The binder covered a patch of an AIDA repeat-containing protein from Escherichia coli, made up of neighbouring strands and the loops at their edges. The strands offered mostly small or aliphatic side chains, while charged residues lay around and among them. The binder was a 125-residue nanobody, numbered here sequentially along its chain, as is the target, and not by an antibody scheme. All structures and outcomes below were computed from models of the interface, and none was measured.

Target sequence: INTDIVSGLQQIMANGTAEGSIINGGSQVVNEGGLAENSVLNDGGTLDVREKGSATGIQQSSQGALVATTRATRVTGTRADGVAFSIEQGAANNILLANGGVLTVESDTSSDKTQVNMGGREIVKTKATATGRTLTGGEQIVEGVANETTINDGGI

Starting nanobody: QVQLVESGGGSVQAGGSLRLSCAASGSTSRIRSMGWFRQAPGKEREGVAALETLLGTTYYADSVKGRFTVSLDNAKNTVYLQMNSLKPEDTALYYCAATGYPYDEALKPKLYDYWGQGTQVTVSA

Predicted structure:
């Protein structure tokens, strides 16, 4: 089911599926057991994939706010720069965080090559490991382990 | 930038009630969580109650469950803390806080970006 989310909130509940949503200024929330397929996450929009939620085929603009956790069932898509990103089985790769985007790296899970731009935040919980992050104007909060972090202009 | 102003603190006897208010101004449309924290002398700042603004989910410390209620008035950009059945142990400086980041551990102070100046609550025996 195609939905254009201009302002406001769409929640996808257990056993619910949304297909081809266009998120331009509102929020799509994928709760436990929900599935969003092929969402287009534009600047100003928020796509929030909660624990045990799934979102696949995401097309993310450079300022689209992805909010996700490594305990999501599956998060996959392509960043505006063409780089594929994923969260699968507790491992996050190449996640782009900007403009209110957040990646929570839960205990006993990992992230690799997270790009944290202005307004983005990566949270690394105790017993979690984040490796190879690039901070360009973004922020990280580390309770676990962070390795091989690159900090560019404006990163913290 | 978000500015937070608390009010409603004061002194009350045990068993009494108080209602704290926290008015938010500035870039408030991006606030994703607001909460109340407290710090007693010689103790670390601890989360009391919080509200996630997108879904309206509320979180409470175990020590206040059933006695405190957090709520939000979106029209006034104001979060409230209704405190009933107050105990001397509730005596503390109470802070309002906000963040633009959604998070399920909403009672952790370090995840909040904006803080008010605090309002004193004193509960006498």
């Amino acid at each position: 089911i195609n939905t254009d989310i201009v302002s406001g909130l769409q929640q996808i509940m257990a056993n619910g599926t949304a297909e081809g949503s266009i998120i331009n200024g509102g929020s799509q929330v994928v709760n436990e057991g929900g599935l969003a397929e092929n969402s287009v996450l534009n600047d100003g929009g928020t796509l929030d994939v909660r624990e045990k939620g799934s979102a696949t085929g995401i097309q993310q603009s450079s300022q689209g706010a992805l909010v996700a956790t490594t305990r999501a069932t599956r998060v996959t898509g392509t960043r505006a720069d063409g780089v594929a990103f994923s969260i699968e089985q507790g491992a996050a790769n190449n996640i782009l965080l900007a403009n209110g985007g957040v990646l929570t790296v839960e205990s006993d899970t990992s992230s690799d090559k997270t790009q944290v731009n202005m307004g983005g935040r990566e949270i690394v919980k105790t017993k979690a490991t984040a490796t190879g992050r690039t901070l360009t104007g973004g922020e990280q909060i580390v309770e676990g382990v962070a390795n091989e972090t690159t900090i560019n202009d404006g990163g913290i | 930038q978000v500015q937070l102003v608390e009010s409603g603190g004061g002194s009350v006897q045990a068993g009494g009630s108080l209602r704290l208010s926290c008015a938010a101004s500035g870039s408030t449309s991006r606030i994703r969580s607001m909460g109340w924290f407290r710090q007693a002398p010689g103790k670390e700042r601890e989360g009391v109650a919080a509200l996630e603004t997108l879904l309206g989910t509320t979180y409470y410390a175990d020590s206040v469950k059933g006695r405190f209620t957090v709520s939000l008035d979106n029209a006034k950009n104001t979060v409230y803390l209704q405190m009933n059945s107050l105990k001397p142990e509730d005596t503390a400086l109470y802070y309002c806080a906000a963040t633009g980041y959604p998070y399920d551990e909403a009672l952790k102070p370090k995840l909040y970006d904006y803080w008010g100046q605090g309002t004193q609550v004193t509960v006498s025996a």

At the start, the binder's CDR2 laid L54 and L55 on the target strip of L9, Q11, S27 and V29, and paired its E52 with target R50. In CDR1, R30 hydrogen-bonded to target N99. CDR3 covered the rest, from target V67 across to R121, K125 and E143. Each variant was compared with the template, meaning the best design up to that point.

## Variant 1: P102->Y

P102->Y, in CDR3, scored about level with the template. The proline had rested on target V67, whereas the tyrosine only grazed target V67 and V102. The larger ring apparently found no firm seat in this setting, and the change was not kept.

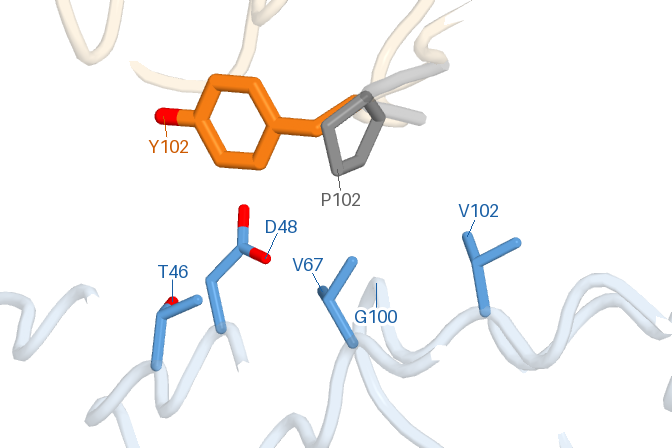
P102->Y beside target T46, D48, V67, G100 and V102, with the old side chain in gray, the new one in orange and target residues in blue. Each close-up shows one of several predicted models, with close polar atoms joined by dashes; a bond that most other predictions lack is treated as absent in the text.

## Variant 2: K110->L

With K110->L in CDR3, computed binding stayed essentially unchanged. The lysine had lain against target I141 and E143, forming a salt bridge with the latter. Leucine retained only the contact with I141. A hydrophobic pairing may have offset the lost charge pair. The template kept K110.

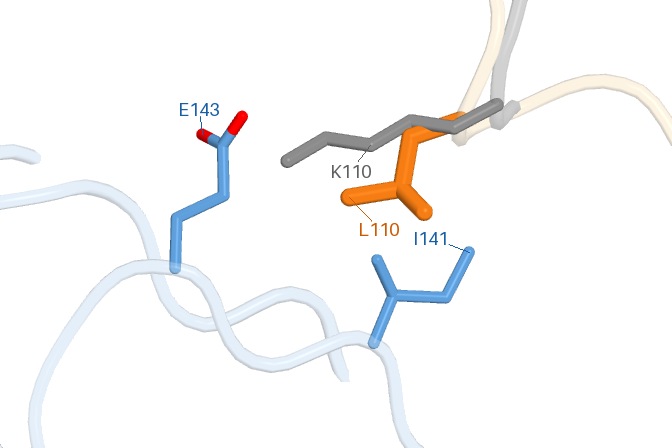
K110->L with target I141 and E143.

## Variant 3: K108->L

The CDR3 change K108->L was expected neither to help nor to hurt. Lysine had formed a salt bridge with target E143, while leucine made no lasting contact, and binder E105 also stopped packing against target K125. The bridge from position 108 therefore seemed dispensable, perhaps because K110 also paired with E143. The template stayed as it was.

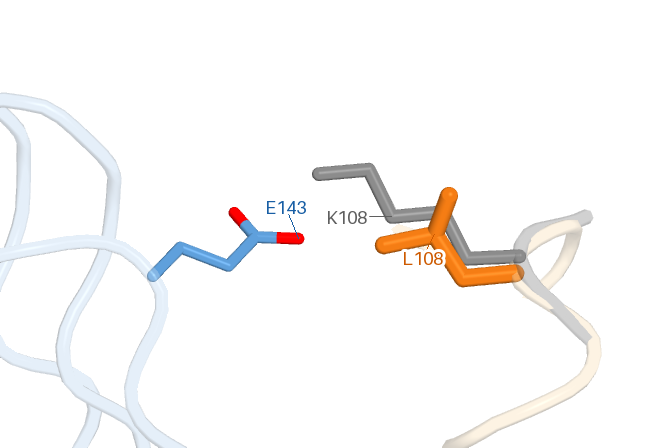
K108->L with target E143.

## Variant 4: G100->E

Changing the binder's CDR3 glycine, G100->E, gave a similar score to the template. The glycine had only brushed the target's own G100, and the glutamate found no steady partner. The backbone hydrogen bond from binder L111 to target R121 disappeared, without an evident net cost. The change was dropped.

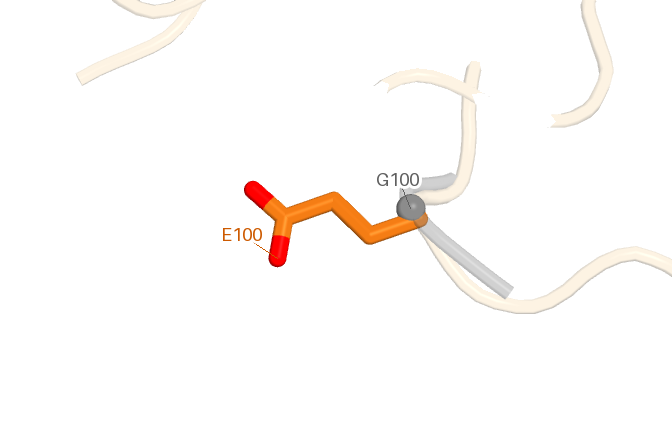
G100->E in the binder, with no target residue near enough to be drawn.

## Variant 5: E105->Y and K108->E

Together, the CDR3 changes E105->Y and K108->E outperformed the template in silico. E105 had formed a salt bridge with target K125. Its replacement, tyrosine, packed against K125 and target E106 and hydrogen-bonded to E106. Position 108 gave up its bridge to target E143 and took over the pairing with K125, although this left an acid near E143. Binder D104 lost both its bridge to K125 and its unfavourable proximity to E106.

The pair plausibly added aromatic packing while keeping a counter-charge for K125, but neither change could be credited alone. This variant became the template.

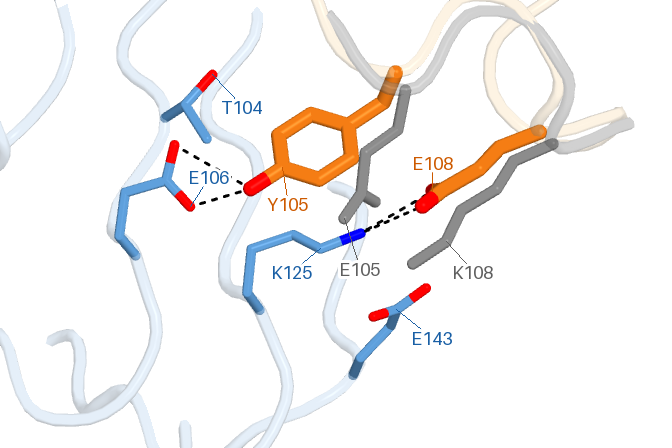
E105->Y and K108->E with target T104, E106, K125 and E143.

## Variant 6: E108->I

E108->I scored below the new template. Isoleucine packed against target K125 but could not replace the glutamate's salt bridge. Binder K110 also lost its bridge to target E143, D104 returned to the vicinity of target E106, and the CDR2 leucines lost some packing. Since an aliphatic residue had been tolerated here while E105 was present, the acid at 108 probably mattered once it had inherited the pairing with K125. E108 was retained.

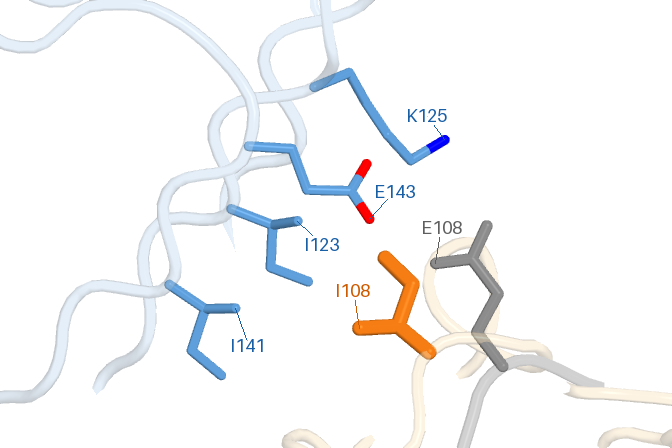
E108->I with target I123, K125, I141 and E143.

## Variant 7: P102->V

Computed binding barely moved with P102->V. The binder's valine skimmed target D48, R50, V67 and V102 without settling on any, whereas proline had packed on V67. Farther along CDR3, K110 came off target I141 and L111 lost its backbone hydrogen bond to target R121. A small branched side chain seemed to offer no advantage, so proline stayed.

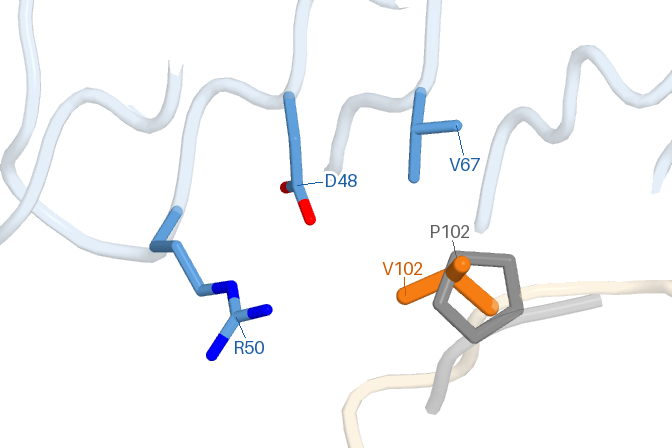
P102->V with target D48, R50 and V67.

## Variant 8: D113->V

D113->V, late in CDR3, scored far below the template. The aspartate had formed a salt bridge with target R121, despite lying close to the like-charged target E139. With valine, the complex could not be modelled reliably, so no new contacts could be read. The likely inference was that pairing with R121 helped anchor the loop and outweighed any repulsion from E139. D113 remained.

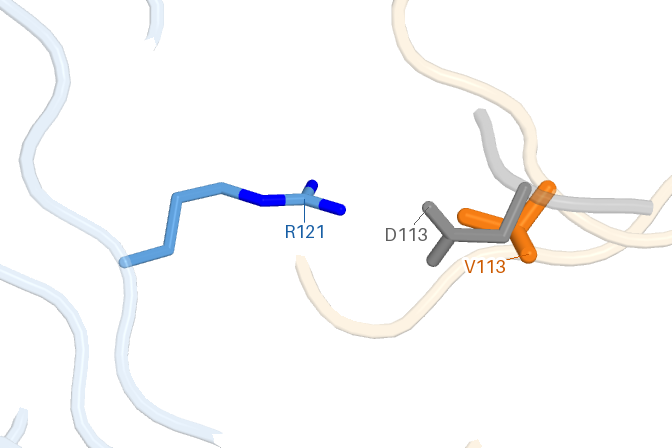
D113->V with target R121.

## Variant 9: Y103->S

The variant carrying Y103->S in CDR3 was expected to be a stronger binder. In the template, the tyrosine had packed on target V102, while the serine only lightly touched target I123. Binder P102 now packed on target V102, although Y101 lost its contact with target G100. Removing a bulky ring may have let the neighbouring part of the loop sit better, though the contacts alone did not show a clear gain. S103 was carried forward.

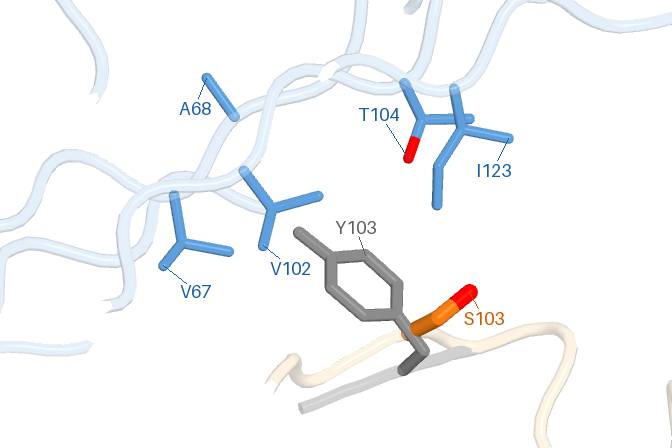
Y103->S with target V67, A68, V102, T104 and I123.

## Variant 10: K110->L

On this template, K110->L sent computed binding sharply down. Leucine still packed against target I141 and E143, but the salt bridge to E143 was gone. Elsewhere, binder E52 regained its bridge to target R50, and D104 came close to the like-charged target E106.

The same change had been neutral in variant 2, when K108 also paired with E143. With glutamate now at 108, K110 may have been needed to balance the neighbouring acids. The lysine was kept.

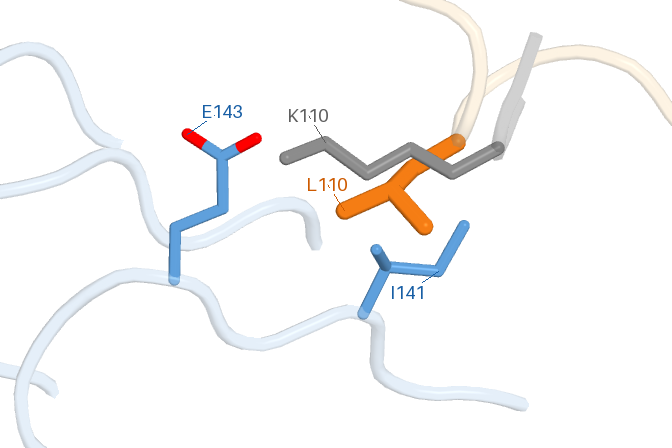
K110->L with target I141 and E143.

## Variant 11: P102->Y

P102->Y scored above the current template. Proline had packed on target V67 and V102. Tyrosine kept V67 and reached target R50, packing against it and forming a hydrogen bond. R50 also gained contacts with binder E52 and L55. Binder Y101 exchanged target G120 for G100, while Y105 lost its packing on target T104 and its hydrogen bond to E106.

A tyrosine suits an arginine because it offers both a flat face and a polar tip. It had made no difference in variant 1, so the intervening changes, perhaps the smaller neighbour at 103, had probably made room for it. This became the template.

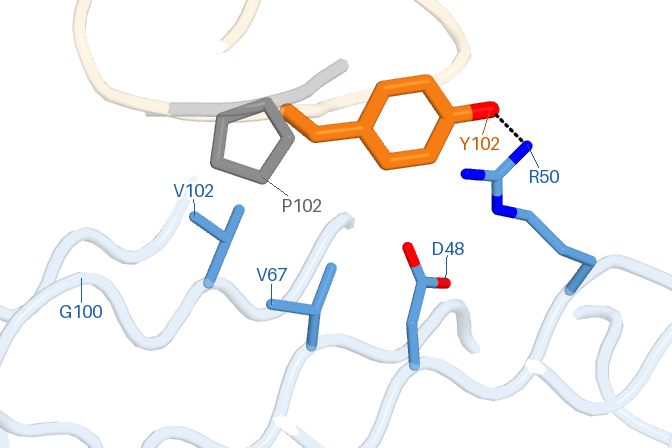
P102->Y with target D48, R50, V67, G100 and V102.

## Variant 12: S33->N and L111->Q

Computed binding went up with the combination of S33->N in CDR1 and L111->Q in CDR3. Neither residue at 33 made steady contact with the target. Glutamine at 111 kept the backbone hydrogen bond to target R121 but gave up leucine's packing on target I123 and I141.

Elsewhere, binder Y101 recovered target G120, and Y105 packed on and hydrogen-bonded to target E106. Binder D104 moved away from the target acids E51 and E106, while S103 lost a hydrogen bond to target T104. The benefit may thus have come indirectly from a resettled loop, and it could not be assigned to either change. Both entered the template.

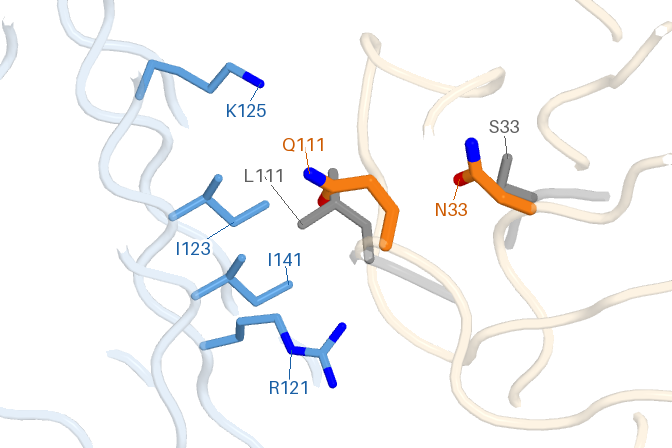
S33->N and L111->Q with target R121, I123, K125 and I141.

## Variant 13: Y105->R

Y105->R underperformed by a wide margin in silico. The tyrosine had spread over target T104, E106 and K125 and hydrogen-bonded to E106. With arginine, the prediction yielded no trustworthy placement of the binder. Arginine could in principle pair with E106, but it would also bring a positive charge beside K125, where glutamate and tyrosine had both been accommodated. Y105 stayed.

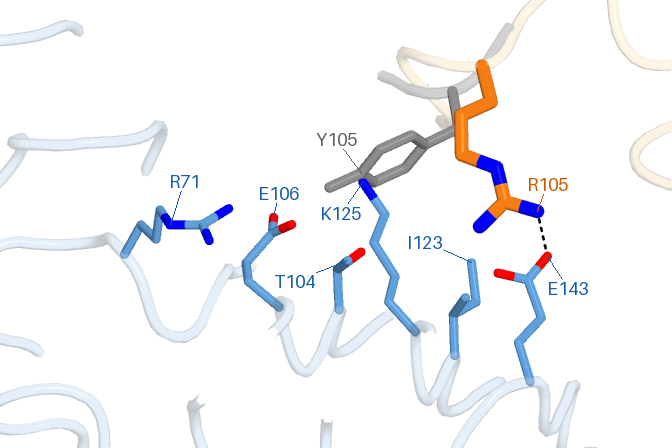
Y105->R with target R71, T104, E106, I123, K125 and E143.

## Variant 14: G100->N

G100->N in the binder left the score much where it was. Neither glycine nor asparagine held any contact with the target. As with glutamate earlier, the added side chain seemed to have nothing to engage, and the template kept its glycine.

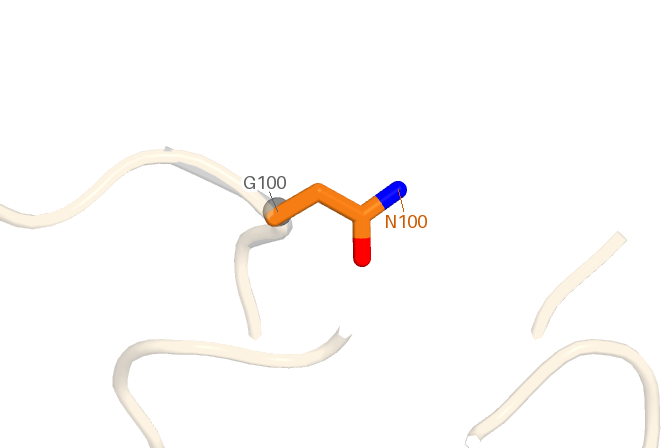
G100->N in the binder, with no target residue close enough to be shown.

## Variant 15: Y101->G

The CDR3 change Y101->G was expected to hurt greatly. The tyrosine had lain across target G100, V102, G119, G120 and R121, and without it no dependable binding arrangement emerged. Glycines leave the backbone exposed, making a surface on which a ring can lie flat. Removing the ring probably emptied that site and loosened the loop as well. Y101 was retained.

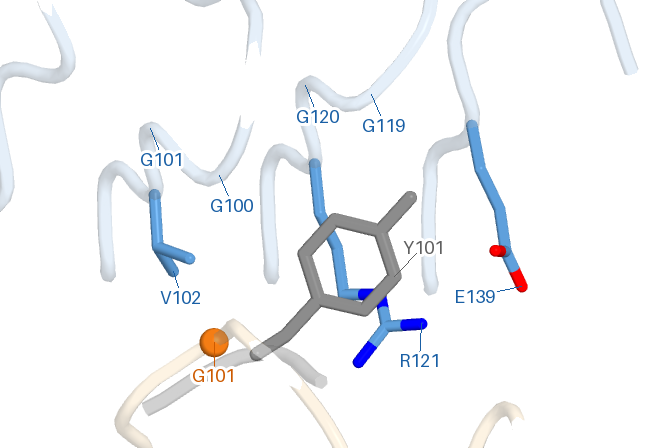
Y101->G with target G100, G101, V102, G119, G120, R121 and E139.

## The resulting design

The best design overall was variant 12, which carried S33->N, P102->Y, Y103->S, E105->Y, K108->E and L111->Q. It scored far above the starting nanobody, and its interface was predicted with confidence.

Final nanobody: QVQLVESGGGSVQAGGSLRLSCAASGSTSRIRNMGWFRQAPGKEREGVAALETLLGTTYYADSVKGRFTVSLDNAKNTVYLQMNSLKPEDTALYYCAATGYYSDYALEPKQYDYWGQGTQVTVSA

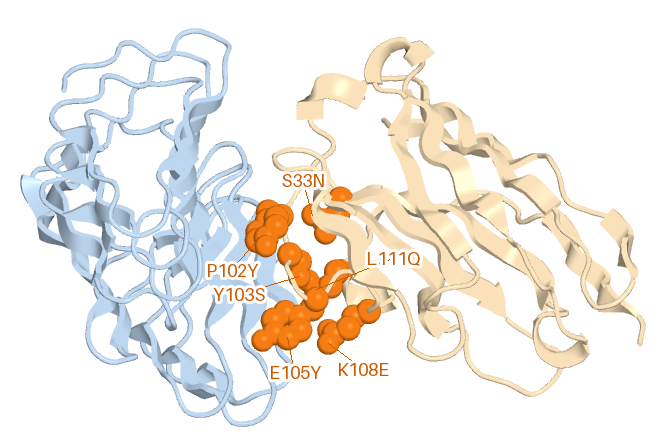
The whole final complex, with the target in pale blue, the binder in pale orange and side chains that differ from the start as orange spheres.

The predictions favored a CDR3 built around tyrosines: binder Y101 on the target's glycine-rich patch, Y102 against target R50 and V67, and Y105 across target T104, E106 and K125. They also favored acids facing the target's basic residues, with D113 at R121 and E108 at K125, even though each sat near a target glutamate. In CDR2, L54 and L55 covered the strip around target L9 and V29, and E52 paired with R50, although these positions were never varied.

Serine was preferred to tyrosine at binder position 103, and position 100 was indifferent to the residues tried. Position 111 contributed a backbone hydrogen bond and did not need to be hydrophobic, at least alongside N33. Lysine at 110 was worth keeping once 108 was acidic, even though it was not among the final model's steady contacts. The predictions argued against stripping the ring from 101, placing arginine at 105, or replacing the charges at 108, 110 and 113 with aliphatic side chains in the remodelled loop.